Target, cofilin-1: MASGVTVEETVLTVFNEMKVRKAHCNEEEKSKRKKAVMFCLSDDKKHIIMEQGQEILQGDEGDPYLKFVKMLPPNDCRYALYDATYETKETKKEDLVFIFWAPESAPLKSKMIYASSKDAIKKKFTGIKHEWQVNGMDDIKDRKTLAEKLGGASVVSLEGKPLTD

Starting minibinder: PSEEELSEFERRLIALMLQVMQRYGGVDPDELIRLIEKRLERYAEIGDAEEVVREFEEDLQEYVRRNQ

This is the structural model for those sequences.
């Protein structure tokens, strides 16, 4: 491992819960599934851990994409998982996105530690298909950018909102 | 160089450092941070990104030799 940082077990548990859909899940159980979570370094910089209090559930009210973007700290790095729901002309889809938030205003040390630890967490996130490094709010505030990464021109909506210029 | 050019150059130096860390394994990030800061200051002074990249690549090669 380039940085020597390890991934706390709860991070992997949450990833697997978000990745795997249960076949027989009532509406209450579906609403409690996580829509978005954030991860950070522990205080001693040795572990990637769940950031407490920074989650969105599938049943939460409001626009989950806008809520997620507002959770991103302007002056520090984070990792995140976002369970994106999007539509094409033919079908509705759901894909899990691994996000590395590395804003330009973050300290150099934070950017380096998070950048060097990214492969350690990615290797643990088996089967994830989408990774997105974001370097500023301008890159992420427009949901069209994520929609293009998910399915290009075929995507017509993200989180129930039509994609418009 | 502009603030935007400095930020882009910082990302470029971090990417080069990561290639070294990935190839040679565990390195001391504090020492590499100092090298990046030194070369960012150098780039701000002379404005020649390609020359500073060459200097940084030499820094990284020397770092690897010292820590083998």
């Amino acid at each position: 491992m380039a940085s020597g940082v390890t991934v706390e077990e709860t991070v992997l548990t949450v990833f697997n819960e978000m990745k795997v859909r249960k076949a027989h899940c009532n509406e209450e159980e579906k609403s409690k599934r996580k829509k978005a979570v954030m991860f950070c370094l522990s205080d001693d910089k040795k572990h990637i851990i769940m950031e407490q209090g920074q989650e969105i559930l599938q049943g939460d009210e409001g626009d989950p994409y806008l809520k997620f973007v507002k959770m991103l700290p302007p002056n520090d790095c984070r990792y995140a998982l976002y369970d994106a729901t999007y539509e094409t002309k033919e079908t509705k889809k759901e894909d899990l996105v691994f996000i590395f938030w590395a804003p330009e205003s973050a300290p150099l040390k934070s950017k380096m530690i998070y950048a060097s630890s990214k492969d350690a967490i990615k290797k643990k996130f088996t089967g994830i298909k989408h990774e997105w490094q974001v370097n500023g709010m301008d890159d992420i505030k427009d949901r069209k950018t994520l929609a293009e990464k998910l399915g290009g021109a075929s995507v017509v909506s993200l989180e129930g909102k039509p994609l418009t210029d | 160089p502009s603030e935007e050019e400095l930020s882009e150059f910082e990302r470029r130096l971090i990417a080069l450092m990561l290639q070294v860390m990935q190839r040679y394994g565990g390195v001391d990030p504090d020492e590499l941070i100092r090298l990046i800061e030194k070369r960012l200051e150098r780039y701000a002074e002379i404005g020649d990104a390609e020359e500073v990249v060459r200097e940084f690549e030499e820094d990284l090669q020397e770092y690897v030799r010292r820590n083998q």

All structures and binding outcomes described here are computed predictions, not measurements.

## Variant 1: Ile33Glu

Would dropping Ile33Glu from the panel mean missing a better predicted binder than the starting design?

Prediction: No; binding declines. In the binder's helix 2, Ile33 rests against target Leu108, Lys109 and Met112. With glutamate, no reliable bound arrangement emerges. The starting design remains the baseline.

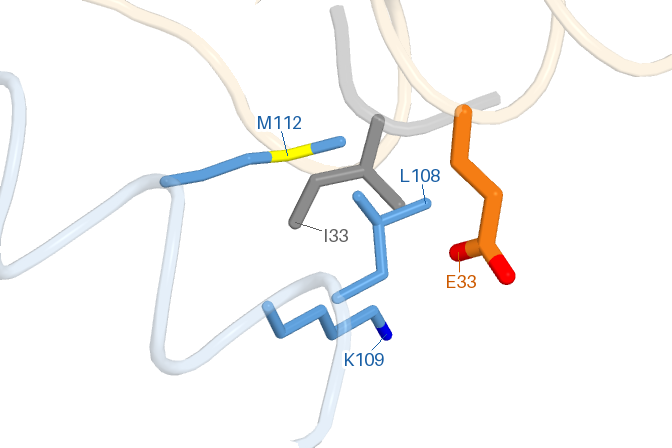
Ile33Glu near target Leu108, Lys109 and Met112, with the old side chain gray, the new one orange and target residues blue. Throughout, dashed lines are the polar contacts of just the one model drawn; the text follows the consensus of the predictions, so the two can differ.

## Variant 2: Ile14Tyr

Does Ile14Tyr, in helix 1, reduce predicted binding?

Prediction: Yes, it reduces it. Binder Ile14 nestles against target Leu108 and Met112, whereas the tyrosine variant cannot be placed with confidence. A bulky ring may fit this hydrophobic patch poorly. Ile14 stays.

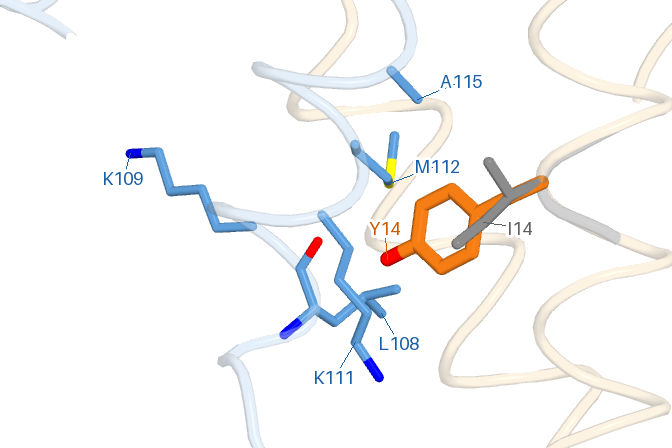
Ile14Tyr, overlaid on the earlier pose, near target Leu108, Lys109, Lys111, Met112 and Ala115.

## Variant 3: Gly26Pro

Is the Gly26Pro variant expected to bind more tightly than the baseline?

Prediction: Yes, more tightly. Gly26, in a binder loop, has no lasting target contact, and proline only grazes target Met1 through Gly4. Such light contact explains little, though proline may help by stiffening the loop. Pro26 joins the baseline.

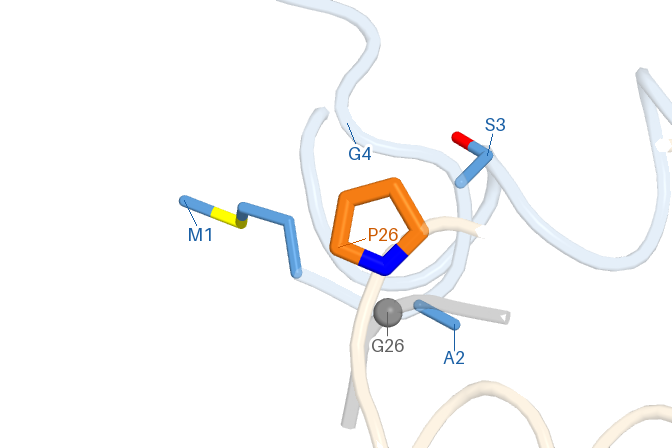
Gly26Pro near target Met1, Ala2, Ser3 and Gly4.

## Variant 4: Leu6Ile

True or false: compared with the baseline, Leu6Ile changes predicted binding very little.

Prediction: True. Neither of these similar side chains keeps contact with the target from this spot in helix 1. The baseline retains Leu6.

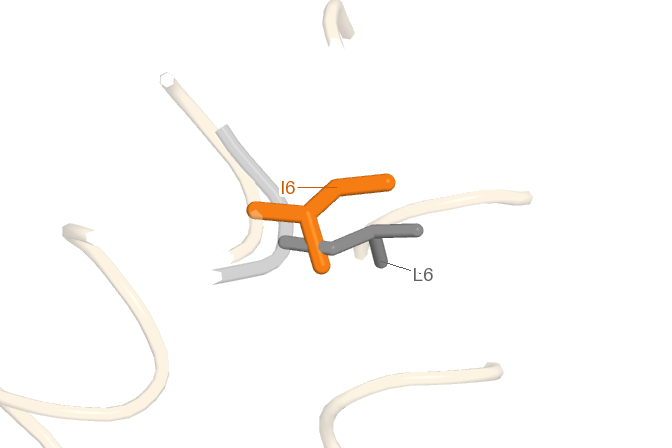
Leu6Ile, with no target residue close enough to draw.

## Variant 5: Glu10Trp

Is modelled binding worse or better with Glu10Trp, in helix 1?

Prediction: Far worse. Binder Glu10 lies against target Leu108 and forms a salt bridge with target Lys111. Tryptophan removes the charge and adds bulk, and either change could explain why no dependable binding mode is found. Glu10 stays.

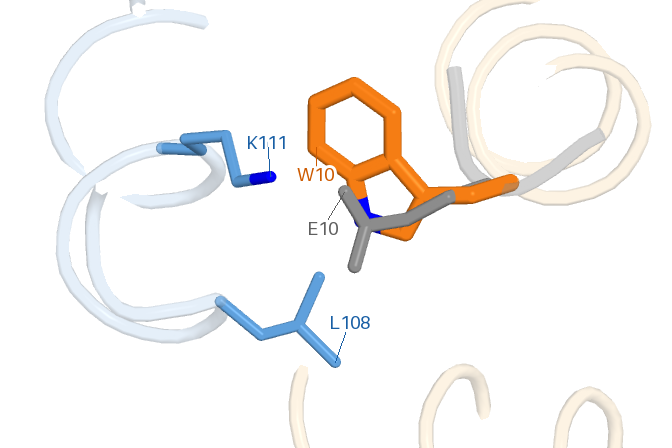
Glu10Trp near target Leu108 and Lys111.

## Variant 6: Met21Gln

Would dropping Met21Gln, in helix 1, mean missing a better predicted binder?

Prediction: Yes, keep it; it binds better. Binder Met21 touches target Ala2 and Ser116. Glutamine gives up Ala2 but stays against Ser116 and hydrogen-bonds to its backbone, a polar interaction that plausibly accounts for the gain. Gln21 enters the baseline.

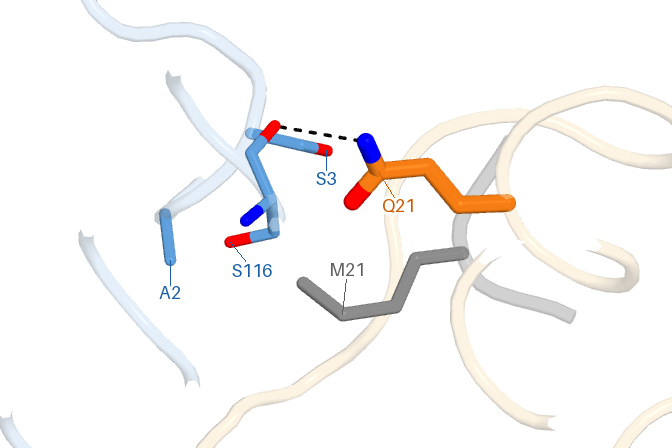
Met21Gln near target Ala2, Ser3 and Ser116.

## Variant 7: Arg11Gln

Does Arg11Gln, in helix 1, reduce computed binding?

Prediction: Yes, it reduces it. Binder Arg11 makes a salt bridge with target Glu104 and leans on target Asn135. Glutamine trades both for a hydrogen bond to target Gln133, apparently too little to replace the charge pair. Arg11 stays.

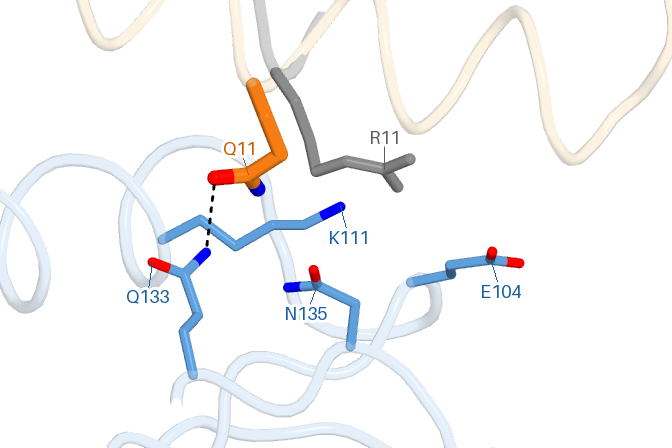
Arg11Gln near target Glu104, Lys111, Gln133 and Asn135.

## Variant 8: Ile33Glu

With Pro26 and Gln21 now in the binder, is the Ile33Glu variant expected to bind more tightly than the baseline?

Prediction: Yes, more tightly. Ile33 touches target Lys109 and Met112; glutamate leaves Met112 and adds a salt bridge to Lys109, while binder Asp30 loses its own. The binder shifts, bringing its Leu13 onto target Met112 and its Met17 onto target Ala115 and Ser116, and taking its Leu18 off Ser116.

The same edit does harm in variant 1, so its effect seems to depend on the intervening edits, though their shares cannot be separated. Glu33 is carried forward.

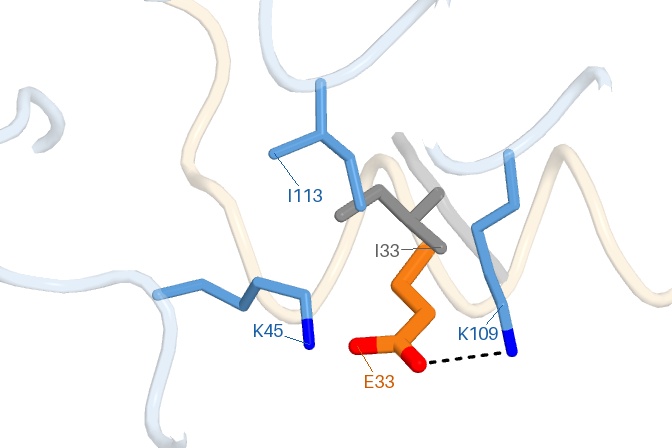
Ile33Glu, with the old binder overlaid on the new pose, near target Lys45, Lys109 and Ile113.

## Variant 9: Glu37Gly

True or false: Glu37Gly, in helix 2, changes predicted binding very little.

Prediction: True. Binder Glu37 forms a salt bridge with target Lys109, which glycine hardly reaches, and binder Glu33 loses its bridge too. New contacts may compensate: binder Leu32 meets target Met112, and Glu33 meets target Ile113. The baseline keeps Glu37.

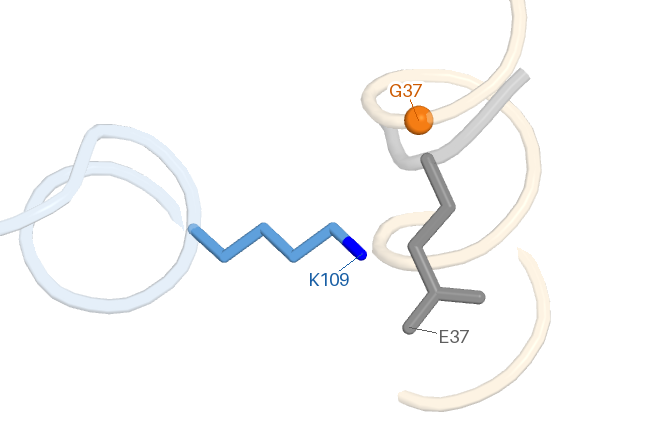
Glu37Gly near target Lys109.

## Variant 10: Glu10Trp

Now that the baseline carries Gln21 and Glu33, is modelled binding worse or better with Glu10Trp?

Prediction: Far worse again. Binder Glu10 still touches target Leu108 and pairs with target Lys111, and tryptophan again leaves the binder's placement uncertain. The baseline is unchanged.

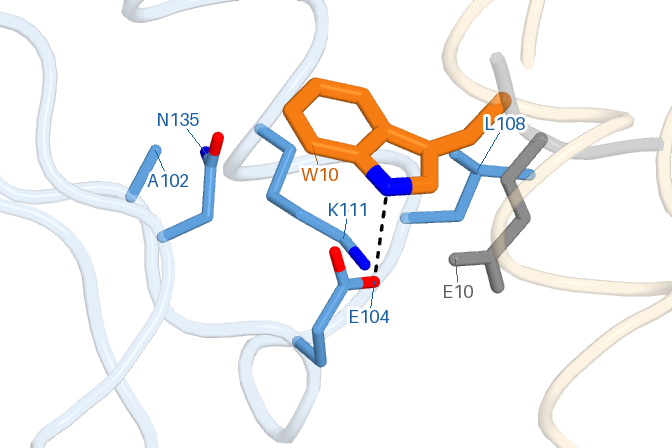
Glu10Trp near target Ala102, Glu104, Leu108, Lys111 and Asn135.

## Variant 11: Gln61Arg

Would leaving out Gln61Arg, in helix 3, mean missing a better predicted binder?

Prediction: No, it binds about the same. Neither side chain engages the target consistently. Binder Pro26 picks up a contact with target Ala2, to no evident benefit. Gln61 stays.

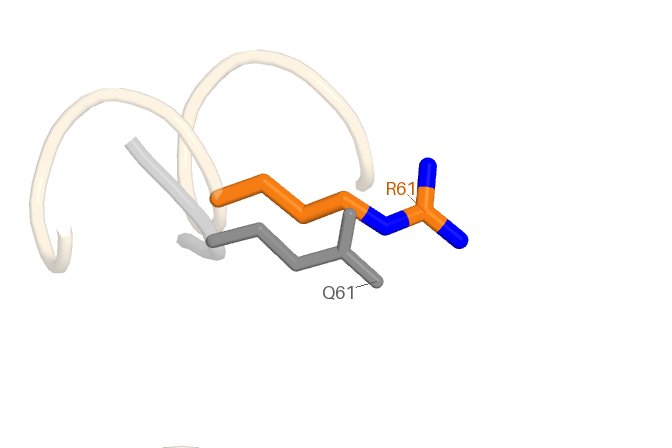
Gln61Arg, with no target residue near enough to show.

## Variant 12: Ile14Phe

Does Ile14Phe reduce predicted binding?

Prediction: Yes, greatly. Binder Ile14 sits on target Leu108 and Met112; phenylalanine instead covers target Lys111, Met112 and Ala115. Binder Leu13 moves from Met112 to Leu108, binder Leu32 reaches Met112, and binder Gln21 hydrogen-bonds to the Ala115 backbone.

However, binder Glu10 loses its salt bridge to Lys111, and binder Met17 leaves Ala115. The ring seems to disturb interactions worth more than those it adds. Ile14 stays.

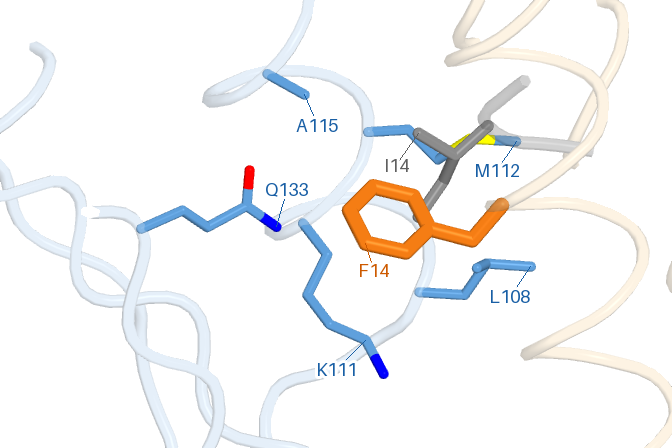
Ile14Phe near target Leu108, Lys111, Met112, Ala115 and Gln133.

## Variant 13: Met17Trp

Is the Met17Trp variant expected to bind more tightly than the baseline?

Prediction: No, far less tightly. From the binder's helix 1, Met17 spans target Met112, Ala115 and Ser116. Tryptophan misses Ala115, and binder Leu13 leaves Met112, although binder Leu18 gains Ser116 and binder Leu32 gains Met112. A flexible chain may follow this surface better than a rigid ring. Met17 stays.

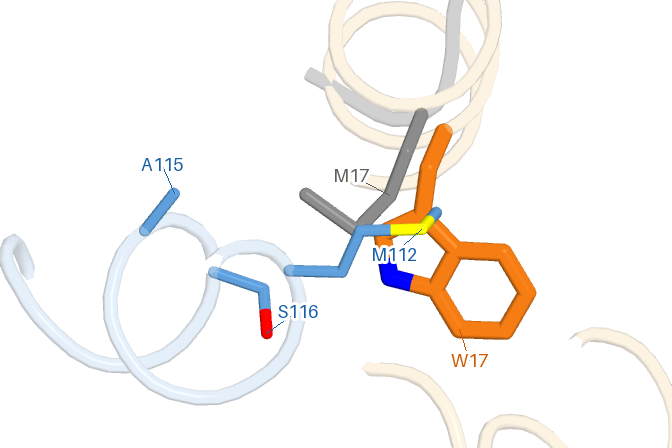
Met17Trp near target Met112, Ala115 and Ser116.

## Variant 14: Glu10His

True or false: Glu10His changes computed binding very little.

Prediction: False; binding deteriorates sharply. Whereas glutamate holds target Leu108 and Lys111, histidine yields no trustworthy complex. It is smaller than tryptophan yet also costly, suggesting that the missing negative charge matters beyond bulk alone. Glu10 stays.

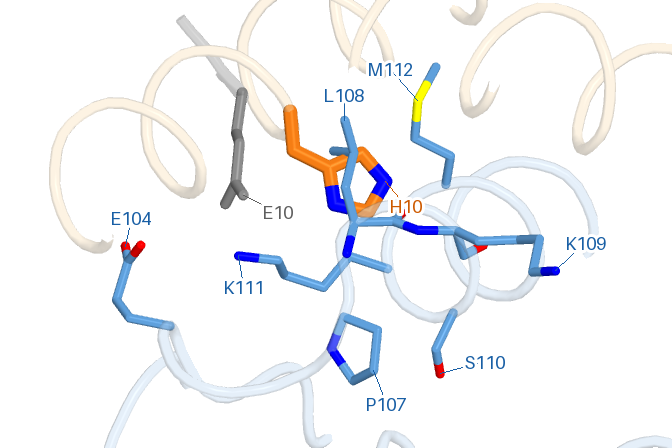
Glu10His, overlaid on the earlier pose, near target Glu104 and Pro107 through Met112.

## Variant 15: Ser7Asn

Is modelled binding worse or better with Ser7Asn, in helix 1?

Prediction: Better. Binder Ser7 hydrogen-bonds to target Glu104, whereas asparagine simply rests against it. Binder Ile14 gains contact with target Lys111, and binder Leu13 loses target Met112. These exchanges do not clearly explain the improvement. Asn7 joins the baseline.

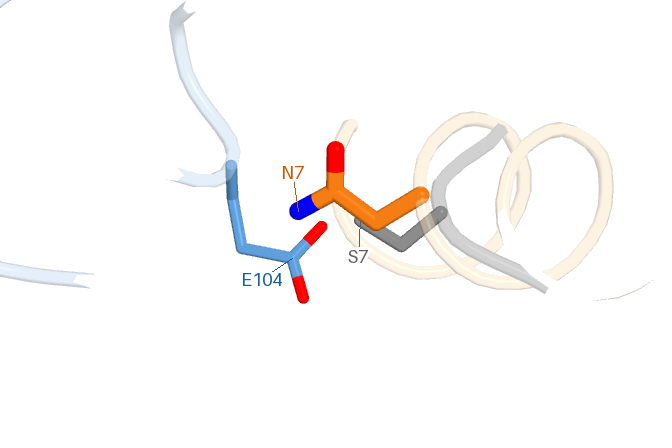
Ser7Asn near target Glu104.

## Variant 16: Ile14Ala

Would dropping Ile14Ala mean missing a better predicted binder?

Prediction: No, drop it; binding declines steeply. Binder Ile14 now contacts target Leu108, Lys111 and Met112. Alanine is probably too short to fill that space, and the variant finds no convincing position on the target. Ile14 stays.

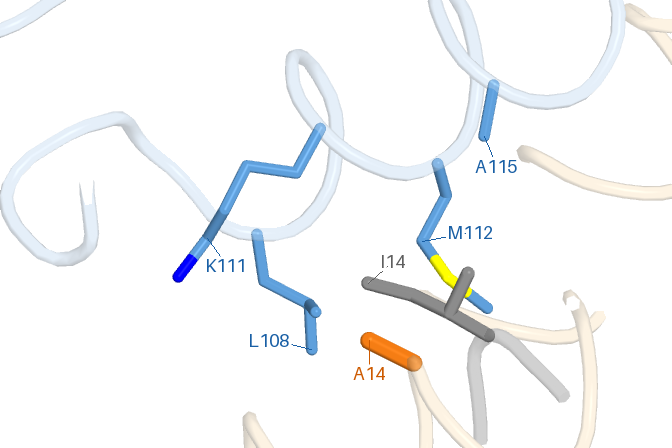
Ile14Ala near target Leu108, Lys111, Met112 and Ala115.

## Variant 17: Met17Trp

With Asn7 in the baseline, does Met17Trp reduce predicted binding?

Prediction: Yes, it reduces it. Tryptophan again keeps target Met112 and Ser116 but loses Ala115. The binder shifts, perhaps to accommodate the ring: its Ile14 leaves target Lys111, and its Gln21 loses both packing and hydrogen bonding with Ser116. Met17 stays.

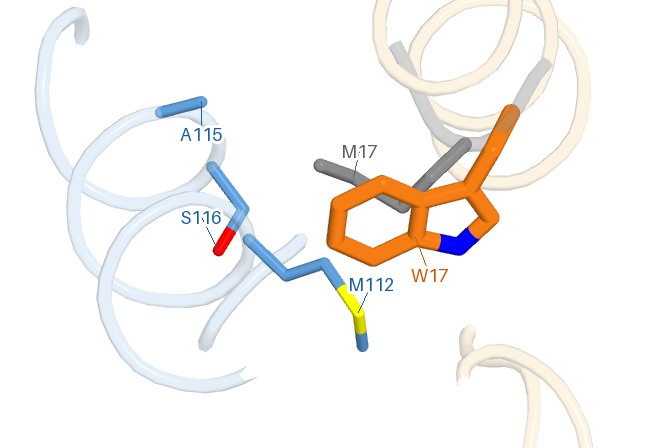
Met17Trp beside target Met112, Ala115 and Ser116.

## Variant 18: Pro29Leu

Is the Pro29Leu variant expected to bind more tightly than the baseline?

Prediction: Yes, more tightly. Pro29, in the binder's helix 2, only brushes target Lys45 and Ile113. Leucine settles against target Met1, Ala2, Ser3 and Ile113 and forms a backbone-to-backbone hydrogen bond with Met1. The binder repositions, and its Gln21 and the backbone of its Val27 hydrogen-bond to Ser3. Leucine's longer reach and its backbone NH, which proline lacks, may both help. Leu29 is kept.

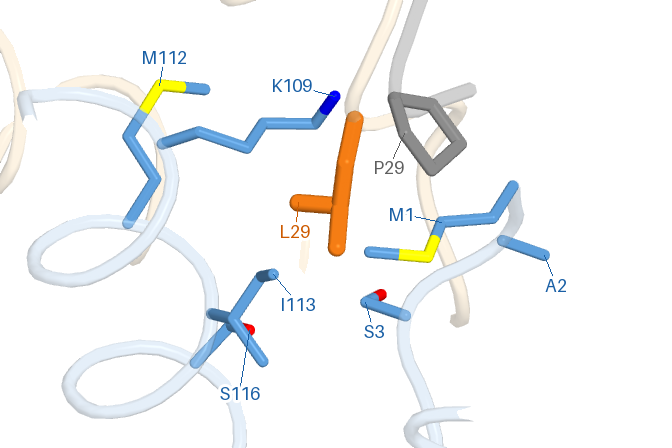
Pro29Leu, with the old binder overlaid on the new pose, near target Met1, Ala2, Ser3 and Ile113.

## The final design

The best design carries Ser7Asn + Met21Gln + Gly26Pro + Pro29Leu + Ile33Glu and is predicted to bind far better than the start, with a confidently modelled interface.

Final sequence: PSEEELNEFERRLIALMLQVQQRYGPVDLDELERLIEKRLERYAEIGDAEEVVREFEEDLQEYVRRNQ

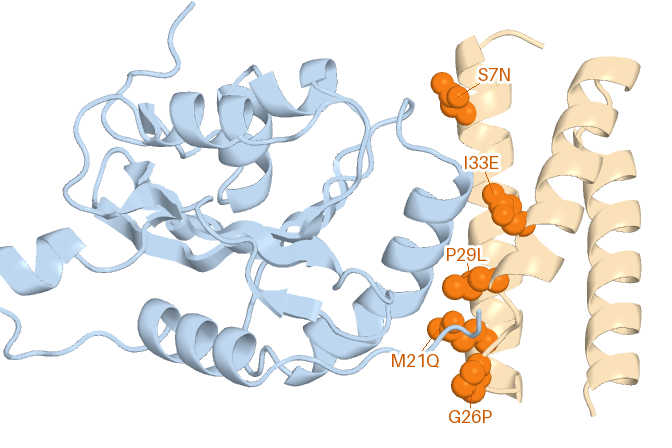
The final complex, with the target pale blue, the binder pale orange and side chains that differ from the start as orange spheres.

## What cofilin-1 wants from a binder

The predictions favor medium-sized hydrophobic side chains along the target helix from Leu108 to Ser116, supplied by binder Ile14 and Met17 alongside the unvaried Leu18 and Ile36. Beside this core they favor complementary charges: binder Glu10 for target Lys111, and binder Arg11 for target Glu104. Binder Glu33 suits target Lys109 too, but helps only in the background carrying Pro26 and Gln21.

At the edges, the predictions favor binder Gln21 for hydrogen bonds to target Ser116 and Ser3, proline in the loop at 26, leucine at 29 against the target's N-terminus, and asparagine at 7. Binder positions 6, 37 and 61 tolerate the edits tried.

They argue against aromatic rings at binder positions 14 and 17, shrinking position 14 to alanine, and giving up the charge at 10 or 11.